# Antibody Fv mutants against an exonuclease domain-containing protein

The target is an exonuclease domain-containing protein: MDRRATVGGHAGLLNVIDLEATCWDGQPPPGEVSEIVEIGLAVVDLDARERVGRHRILVRPTRSRVSAFCTELTGITQAEADRGVSLARACDTLVREHGAGARPWASWGDYDRKQFVRQCAADGVPYPFGHPAERAHTNAKAVFTEAHGLRRRPGMAQALEIAGLPLAGRHHRGVDDAWNIAALVLRLADRDAWPGSC

The starting Fv, numbered sequentially along each chain: VH: EVQLVQSGAEVKKPGESLKISCKGSGYDDNNYWIAWVRQMPGKGLEWMGMIKMLNLVIRYSPSFQGQVTISADKSITTAYLQWSSLKASDTAMYYCARVYYSKSLLEMYWGQGTLVTVSS VL: DIVMTQTPLSSPVTLGQPASISCRSSQSLLLYKGDNRLSWLQQRPGQPPRLLIYKADDRASGVPDRFSGSGAGTDFTLKISRVEAEDVGVYYCMQSNPMRLTFGGGTKVEIK

Predicted starting complex, target first:
Amino acid sequence: MDRRATVGGHAGLLNVIDLEATCWDGQPPPGEVSEIVEIGLAVVDLDARERVGRHRILVRPTRSRVSAFCTELTGITQAEADRGVSLARACDTLVREHGAGARPWASWGDYDRKQFVRQCAADGVPYPFGHPAERAHTNAKAVFTEAHGLRRRPGMAQALEIAGLPLAGRHHRGVDDAWNIAALVLRLADRDAWPGSC
Amino acid sequence: EVQLVQSGAEVKKPGESLKISCKGSGYDDNNYWIAWVRQMPGKGLEWMGMIKMLNLVIRYSPSFQGQVTISADKSITTAYLQWSSLKASDTAMYYCARVYYSKSLLEMYWGQGTLVTVSS
Amino acid sequence: DIVMTQTPLSSPVTLGQPASISCRSSQSLLLYKGDNRLSWLQQRPGQPPRLLIYKADDRASGVPDRFSGSGAGTDFTLKISRVEAEDVGVYYCMQSNPMRLTFGGGTKVEIK
Repeated sequence: MDRRATVGGHAGLLNVIDLEATCWDGQPPPGEVSEIVEIGLAVVDLDARERVGRHRILVRPTRSRVSAFCTELTGITQAEADRGVSLARACDTLVREHGAGARPWASWGDYDRKQFVRQCAADGVPYPFGHPAERAHTNAKAVFTEAHGLRRRPGMAQALEIAGLPLAGRHHRGVDDAWNIAALVLRLADRDAWPGSC
Repeated sequence: EVQLVQSGAEVKKPGESLKISCKGSGYDDNNYWIAWVRQMPGKGLEWMGMIKMLNLVIRYSPSFQGQVTISADKSITTAYLQWSSLKASDTAMYYCARVYYSKSLLEMYWGQGTLVTVSS
Repeated sequence: DIVMTQTPLSSPVTLGQPASISCRSSQSLLLYKGDNRLSWLQQRPGQPPRLLIYKADDRASGVPDRFSGSGAGTDFTLKISRVEAEDVGVYYCMQSNPMRLTFGGGTKVEIK
């Protein structure tokens, strides 16, 4: 059976991404900016209605340090972040191993997309998610909010409760969040509420 | 099920020492804080400090730094609050709370409270 | 340090009517991903406090939907759409920084 993928992507596959980044209780210290330290990736097969991949990429910050606040919030230490790959290597992995150049992707909100745009531009790293990038990305929070007729956009944990789904992974790493967001995407697809999932 | 059980009520005189306890159960790891909170009679809540059960790091409120000692025994999942010399103004209800905070959610479970009465 | 100011101090309410409680922070409570570090606690008479709302508007597990939170940055509101007898108590806003906690002064809700 010929299963040719459409040029520019794999039919039915979706990259669900959640980032962790350097962060502070308030403003960053002078000279520091927020930088990606972890990319959580869950791969969804929308045709099979299942999560088929779960991946974690640590990224080394070069213009910020991991604060004690950031470690408490994200679980990522400075020592862990120091073992991460460059942003360029991480983006290359997304393209080569996970089809990011052509595969659609989603996140919970717009923060992750905006962070990739900002940091790729600042670091001179090619943005990994197809051109035009705006059409490759879906804001799963907005889709969920509309599908459930909600007046306010819920956080991921609240959305899981509304959908009757468990919260996986109490460690709250980016890969666990991506996995949970992927479950919400599948629930939306089951209700014919995910764009293009009919 | 997460439970926090505090030691019983205490009646003490000024100058006496006291150590009260907060024993937890029903959770899988020690990656959480135990916070101590004072509530003086008829007053609001005041954070005294907290201890991370995983690594025993302690954070004190500036108002309580040097006034009390926070400690824990990981082997029995128990946190402690201790005074070396009680004052009448230490008369209050003392709560412990388990705090688990992440970017995704906050979990917070409270003990039943320990009433400490200090009078001459 | 962060100062949390609640108004009103007391809110007598007729059963079945709404209640609204305000909390103002001396500093923005906004996290880097747009989440606010503001929580609401309920303390019923003779009981320990109980978490109602976290991240400004997310209900804790098991909390009825008549409780809702709103606001961002420095100004936050807790609403009870229809006050029930079991809602009597003191409500506290709380900043839940992973490094420290800060409480507001409390608002007493009582049946008129």

All structures and binding changes here are computed predictions, not experimental observations.

## 1. Heavy-chain Y100→R

For the Y100→R mutant, predicted binding stays about the same. In CDR-H3, the tyrosine rests against target R170 and hydrogen-bonds to its backbone. Arginine finds no lasting partner, and the salt bridge from heavy-chain E107 to target R170 also disappears. The contacts do not explain why this costs so little. The starting design remains the template, the best design so far.

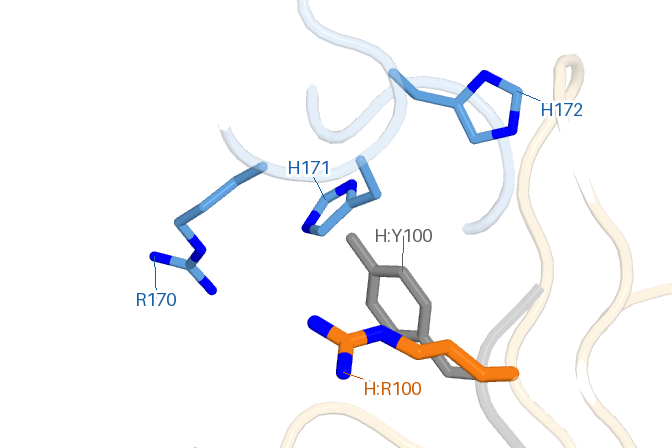
Heavy-chain Y100→R near target R170, H171 and H172, with the old side chain gray, the new one orange and target residues blue. Dashes in these pictures mark polar contacts in a single prediction; the text follows the consensus of the predictions, so the two can differ.

## 2. Heavy-chain W33→H + light-chain P98→R

In this model, the pair appears to leave the Fv worse at binding. Histidine in CDR-H1 keeps tryptophan's hydrogen bond to target E72 but loses its packing. In CDR-L3, proline lies against target F69 and E72, whereas arginine turns to target D25, which loses its salt bridge to light-chain R37. Reduced packing on the target helix may be responsible, though neither mutation is isolated.

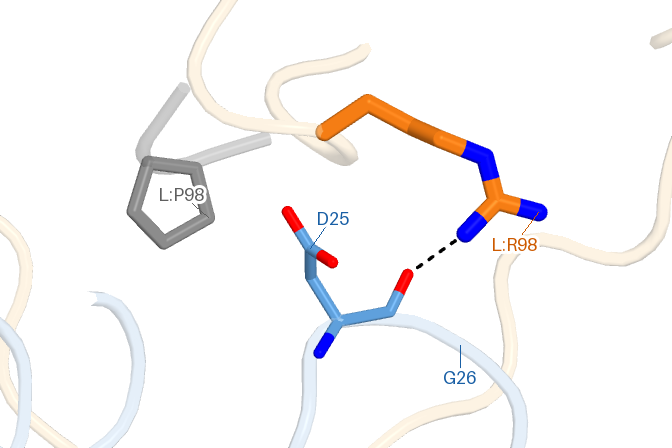
Light-chain P98→R near target D25 and G26, with the old binder laid onto the new pose.

## 3. Heavy-chain K52→Y

Predicted affinity for the K52→Y mutant goes down. This CDR-H2 lysine forms a salt bridge with target E72, while the neutral tyrosine makes no consistent contact. That suggests the charge pairing matters here.

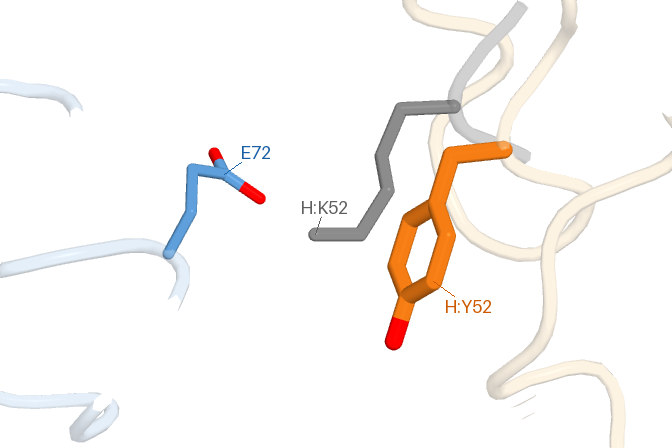
Heavy-chain K52→Y beside target E72.

## 4. Heavy-chain K103→F

Swapping in K103→F is expected to give an about equally good binder. The CDR-H3 lysine forms salt bridges with target D18, E20 and D177; phenylalanine only grazes target L73. Those bridges may be worth less than they look, since a charge entering an interface pays a price for shedding water.

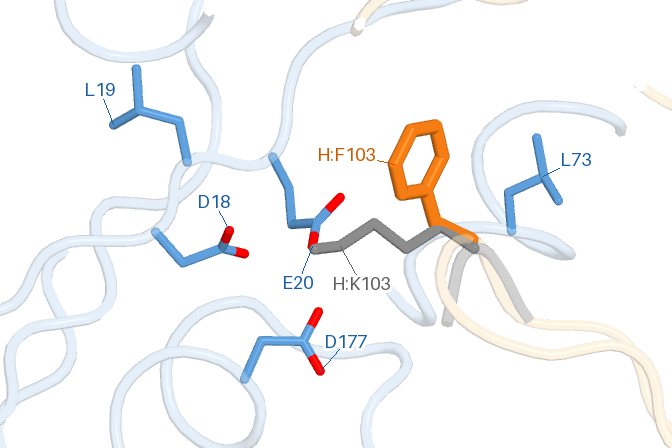
Heavy-chain K103→F among target D18, E20, L73 and D177.

## 5. Light-chain Y32→Q + light-chain D58→Q

The prediction for this pair is little change in binding. In CDR-L1, tyrosine hydrogen-bonds to target E20 and nestles against A21, C23 and Y111. Glutamine instead touches target C23 and W24 and bonds to the backbone of W24 and G26. In CDR-L2, D58→Q trades contact with target Q158 for P154 and a hydrogen bond to the G155 backbone. Gains and losses may cancel.

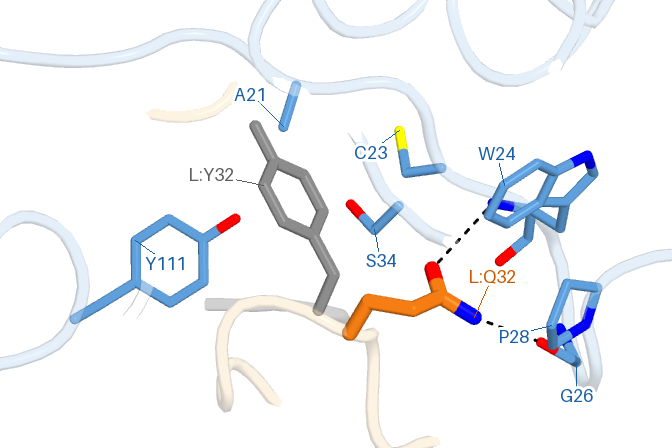
Light-chain Y32→Q with target A21, C23, W24, G26 and Y111.

## 6. Heavy-chain S104→D + light-chain P98→N

This combination appears severely detrimental to predicted binding. In the template, the CDR-H3 serine hydrogen-bonds to target D177, and the proline meets target F69 and E72. The mutant cannot be placed reliably on the target, so its contacts are unknown. Repulsion between aspartates and lost proline packing are both plausible causes.

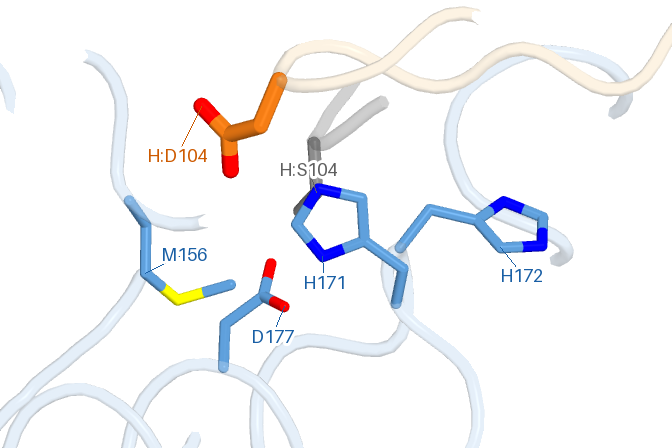
Heavy-chain S104→D with target M156, H171, H172 and D177.

## 7. Light-chain Y32→I

For the Y32→I mutant, modelled binding probably persists unchanged. Isoleucine gives up the hydrogen bond to target E20 and the ring's contacts with A21, C23 and Y111, touching target S34 instead. The contacts alone do not account for this tolerance.

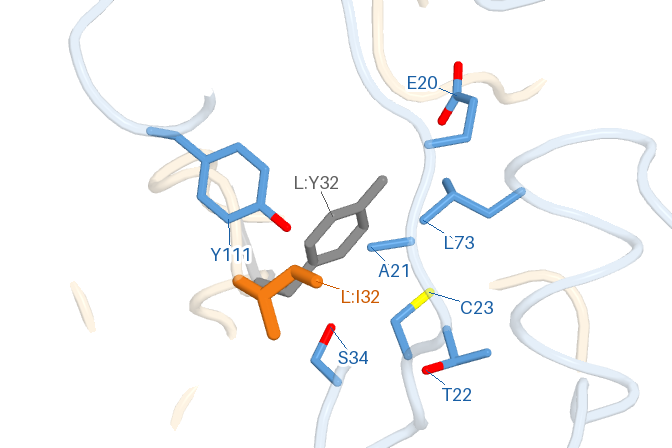
Light-chain Y32→I near target E20, A21, C23, S34 and Y111.

## 8. Heavy-chain S104→D + light-chain Y32→W

In this model, the pair leaves the Fv no better or worse at binding. Aspartate replaces serine's hydrogen bond with a like charge beside target D177. Tryptophan keeps the packing against target A21, C23 and Y111, and touches E20 without a hydrogen bond. Tolerance of S104→D here casts suspicion on light-chain P98→N in mutant 6, although tryptophan could be masking a penalty.

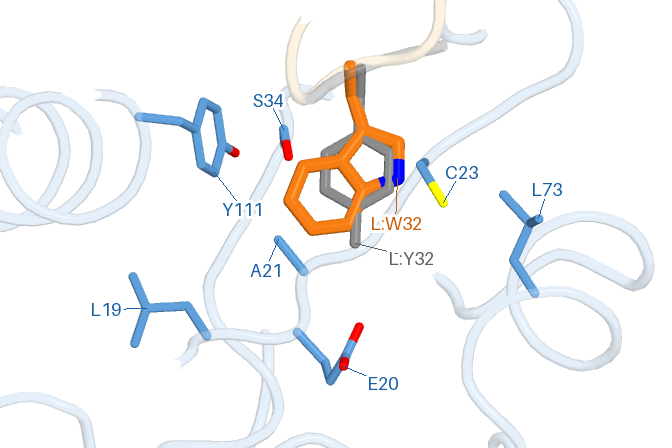
Light-chain Y32→W among target E20, A21, C23 and Y111.

## 9. Heavy-chain K103→S

Predicted affinity for the K103→S mutant goes up. The salt bridges to target D18, E20 and D177 give way to a hydrogen bond with E20, plus packing and a backbone-to-backbone hydrogen bond with target L73. Heavy-chain Y100 and S102 also gain contact with target R173. Since phenylalanine removes the same charge without benefit, serine's small size and hydroxyl probably help the loop settle. This mutant becomes the template.

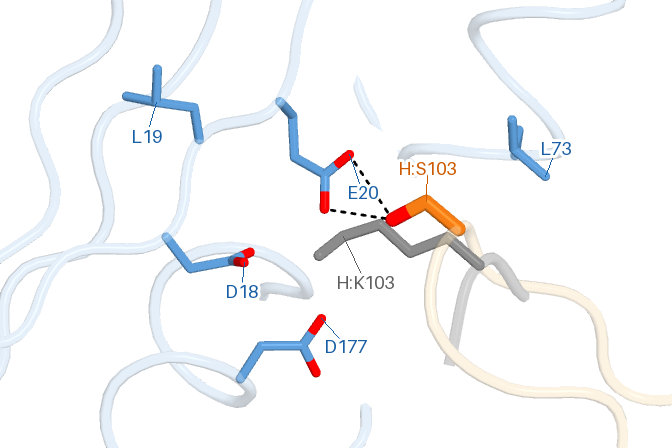
Heavy-chain K103→S with target D18, E20, L73 and D177.

## 10. Light-chain Y32→L + light-chain P98→V

Swapping in this pair is predicted to make a weaker binder. Leucine retains much of tyrosine's packing but loses target L73 and the hydrogen bond to E20. Valine, like proline, contacts target F69 and E72. Heavy-chain S103 loses its backbone bond to target L73, and light-chain K33 its salt bridge to target E20. The disturbed polar network may explain the drop, but neither mutation can be singled out.

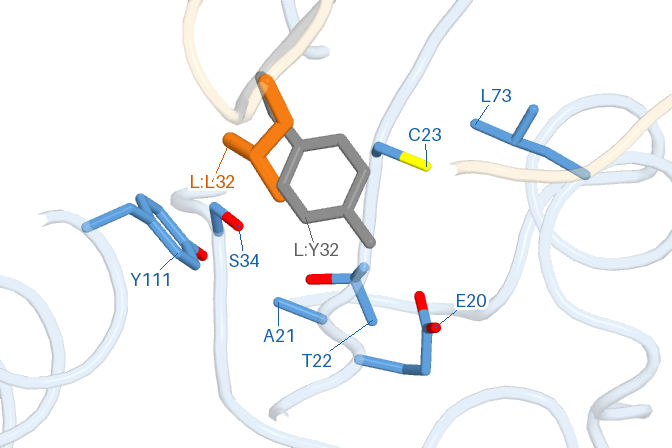
Light-chain Y32→L near target E20, A21, C23, L73 and Y111.

## 11. Heavy-chain D29→T + heavy-chain R59→H

The computed verdict on this pair is essentially no effect on binding. D29→T in CDR-H1 removes a contact with target H171, while position 59 in CDR-H2 has no persistent target partner before or after. Both positions seem peripheral.

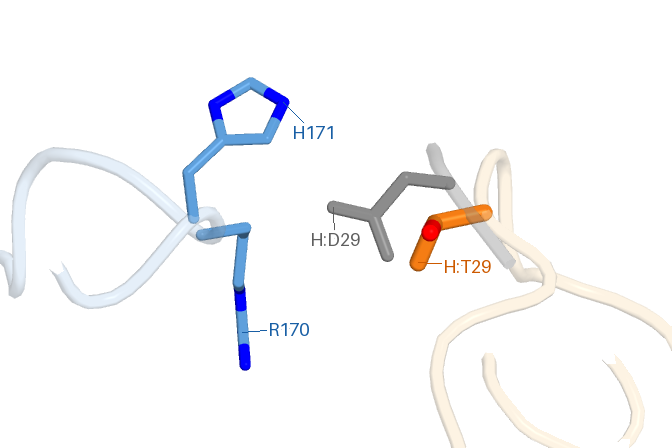
Heavy-chain D29→T beside target R170 and H171.

## 12. Light-chain L31→I

L31→I appears inconsequential for predicted binding. The CDR-L1 leucine sits against target F69, and isoleucine only brushes F69 and L73. A similarly hydrophobic side chain seems sufficient despite the looser fit.

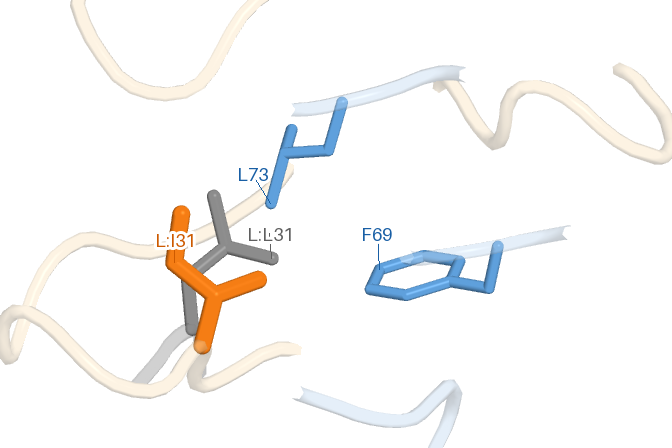
Light-chain L31→I next to target F69 and L73.

## 13. Heavy-chain S102→G + light-chain D58→F

For this mutant, predicted binding deteriorates sharply. Glycine in CDR-H3 loses most of serine's contact with target R173. Heavy-chain Y100 also lets go of that arginine, and heavy-chain S103 loses its hydrogen bond to target E20. Phenylalanine exchanges aspartate's bond to the target G155 backbone for packing against P154 and Q158. Glycine may loosen the loop, or the ring may suit its site poorly; the pair cannot tell us which.

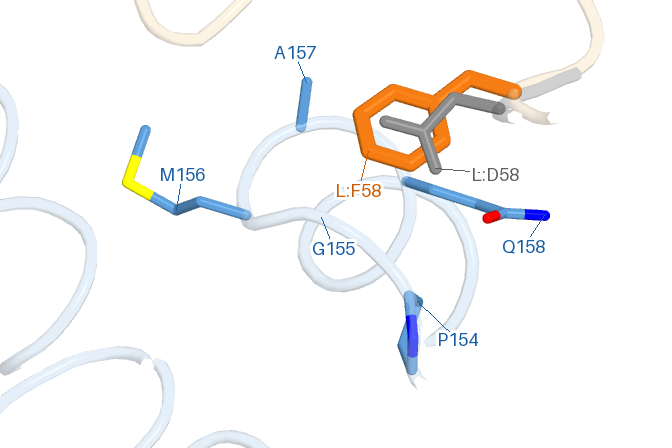
Light-chain D58→F alongside target P154, G155 and Q158.

## 14. Light-chain Y32→K

In this model, Y32→K appears to leave the Fv worse at binding. Tyrosine's hydrogen bond to target E20 and its broad packing give way to glancing contacts with target S34 and Y111. Light-chain K33 also loses its salt bridge to target E20. Isoleucine is tolerated in the earlier template, so lost packing is an incomplete explanation: the added charge beside light-chain K33, or the changed template, may matter.

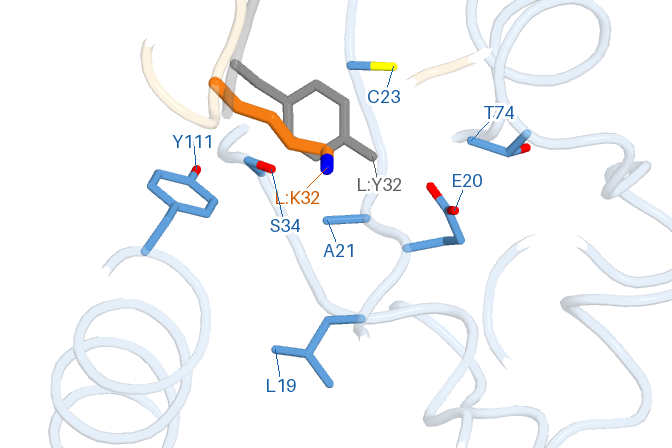
Light-chain Y32→K among target E20, A21, C23, S34 and Y111.

## 15. Heavy-chain R98→E

Predicted affinity for the R98→E mutant stays about the same. At the base of CDR-H3, arginine lies near the like-charged target R170, and glutamate turns that into a salt bridge. Meanwhile, light-chain S61 loses a hydrogen bond to target E161, which may offset any gain. The mutation is not kept.

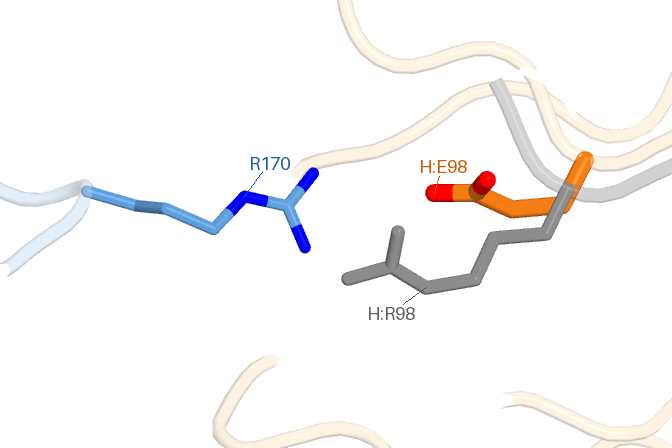
Heavy-chain R98→E beside target R170.

## 16. Heavy-chain Y101→F + light-chain D57→S

Swapping in this pair is expected to make a stronger binder. In CDR-H3, tyrosine's backbone hydrogen-bonds to target R173, whereas phenylalanine merely skims target E72 and L73. Position 57 in CDR-L2 has only faint contact with target R152 and Q158 either way. Light-chain M99 gains packing against target F69, while light-chain Y32 loses it against target L73. These shifts do not clearly explain the gain or assign it to either mutation. Both enter the template.

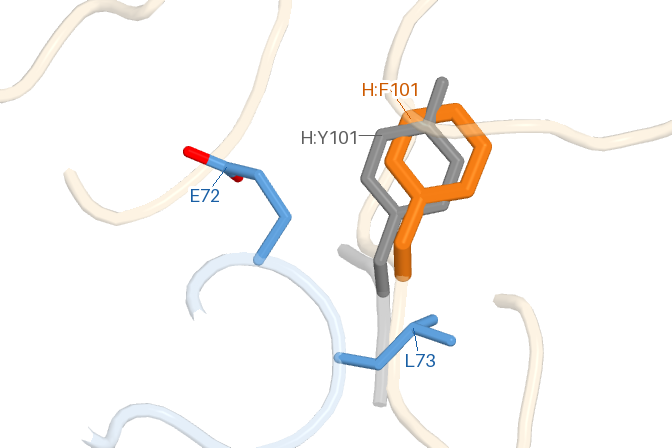
Heavy-chain Y101→F near target E72 and L73.

## 17. Light-chain R37→F

R37→F appears beneficial to predicted binding. The CDR-L1 arginine forms a salt bridge with target D25 and touches F69. Phenylalanine gives up the bridge but covers both target F69 and L73, a hydrophobic patch that probably suits a ring better. Light-chain Y32 shifts from target Y111 to L73 and T74 and gains a hydrogen bond to the A21 backbone. Target D25 still has partners in light-chain N97 and R100. The mutation is carried forward.

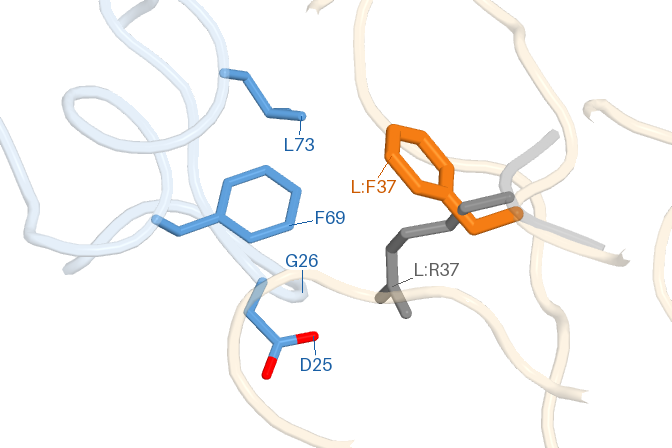
Light-chain R37→F with target D25, G26, F69 and L73.

## What this target wants from a binder

The best design carries heavy-chain Y101→F + K103→S and light-chain R37→F + D57→S, and its predicted binding is far better than the starting design's.

Its sequence: VH: EVQLVQSGAEVKKPGESLKISCKGSGYDDNNYWIAWVRQMPGKGLEWMGMIKMLNLVIRYSPSFQGQVTISADKSITTAYLQWSSLKASDTAMYYCARVYFSSSLLEMYWGQGTLVTVSS VL: DIVMTQTPLSSPVTLGQPASISCRSSQSLLLYKGDNFLSWLQQRPGQPPRLLIYKASDRASGVPDRFSGSGAGTDFTLKISRVEAEDVGVYYCMQSNPMRLTFGGGTKVEIK

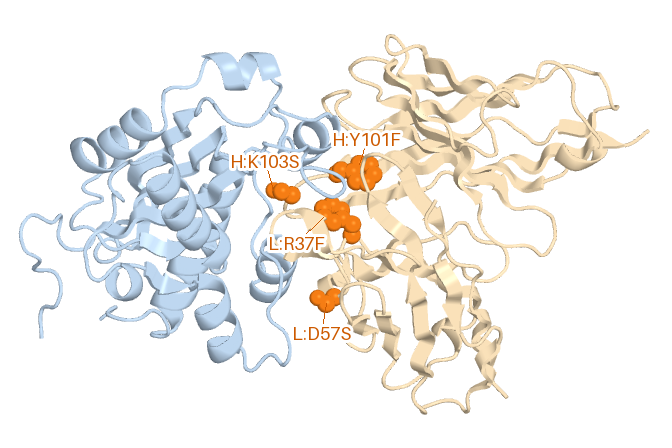
The final complex, with the target pale blue, the binder pale orange and side chains that differ from the start as orange spheres.

The predictions favor hydrophobic cover for target F69 and L73, supplied by light-chain F37 together with L31, P98 and M99. Beside that patch, target E72 is best served by a positive charge at heavy-chain 52, with heavy-chain W33 adding packing and a hydrogen bond. Every mutant replacing light-chain P98 fares worse, so keeping proline is prudent, although it is never changed alone.

At the target's acidic cluster, the predictions favor a small polar residue at heavy-chain 103, while light-chain K33 pairs with target D18 and E20. Light-chain Y32 fits alongside; several neutral replacements are tolerated in the starting design, but lysine, and leucine combined with light-chain P98→V, fare worse once heavy-chain S103 is present. Elsewhere, heavy-chain Y100 and E107 engage target R170, and heavy-chain L105 lies against target A157 and L167. Heavy-chain F101 and light-chain S57 are supported only as a pair.

The predictions argue most strongly against heavy-chain S102→G + light-chain D58→F and heavy-chain S104→D + light-chain P98→N. They also caution against pursuing salt bridges for their own sake: the one to target E72 seems to matter, an added one to target R170 brings no net gain, and those from heavy-chain 103 and light-chain 37 are better traded for serine's hydrogen bonds and phenylalanine's packing.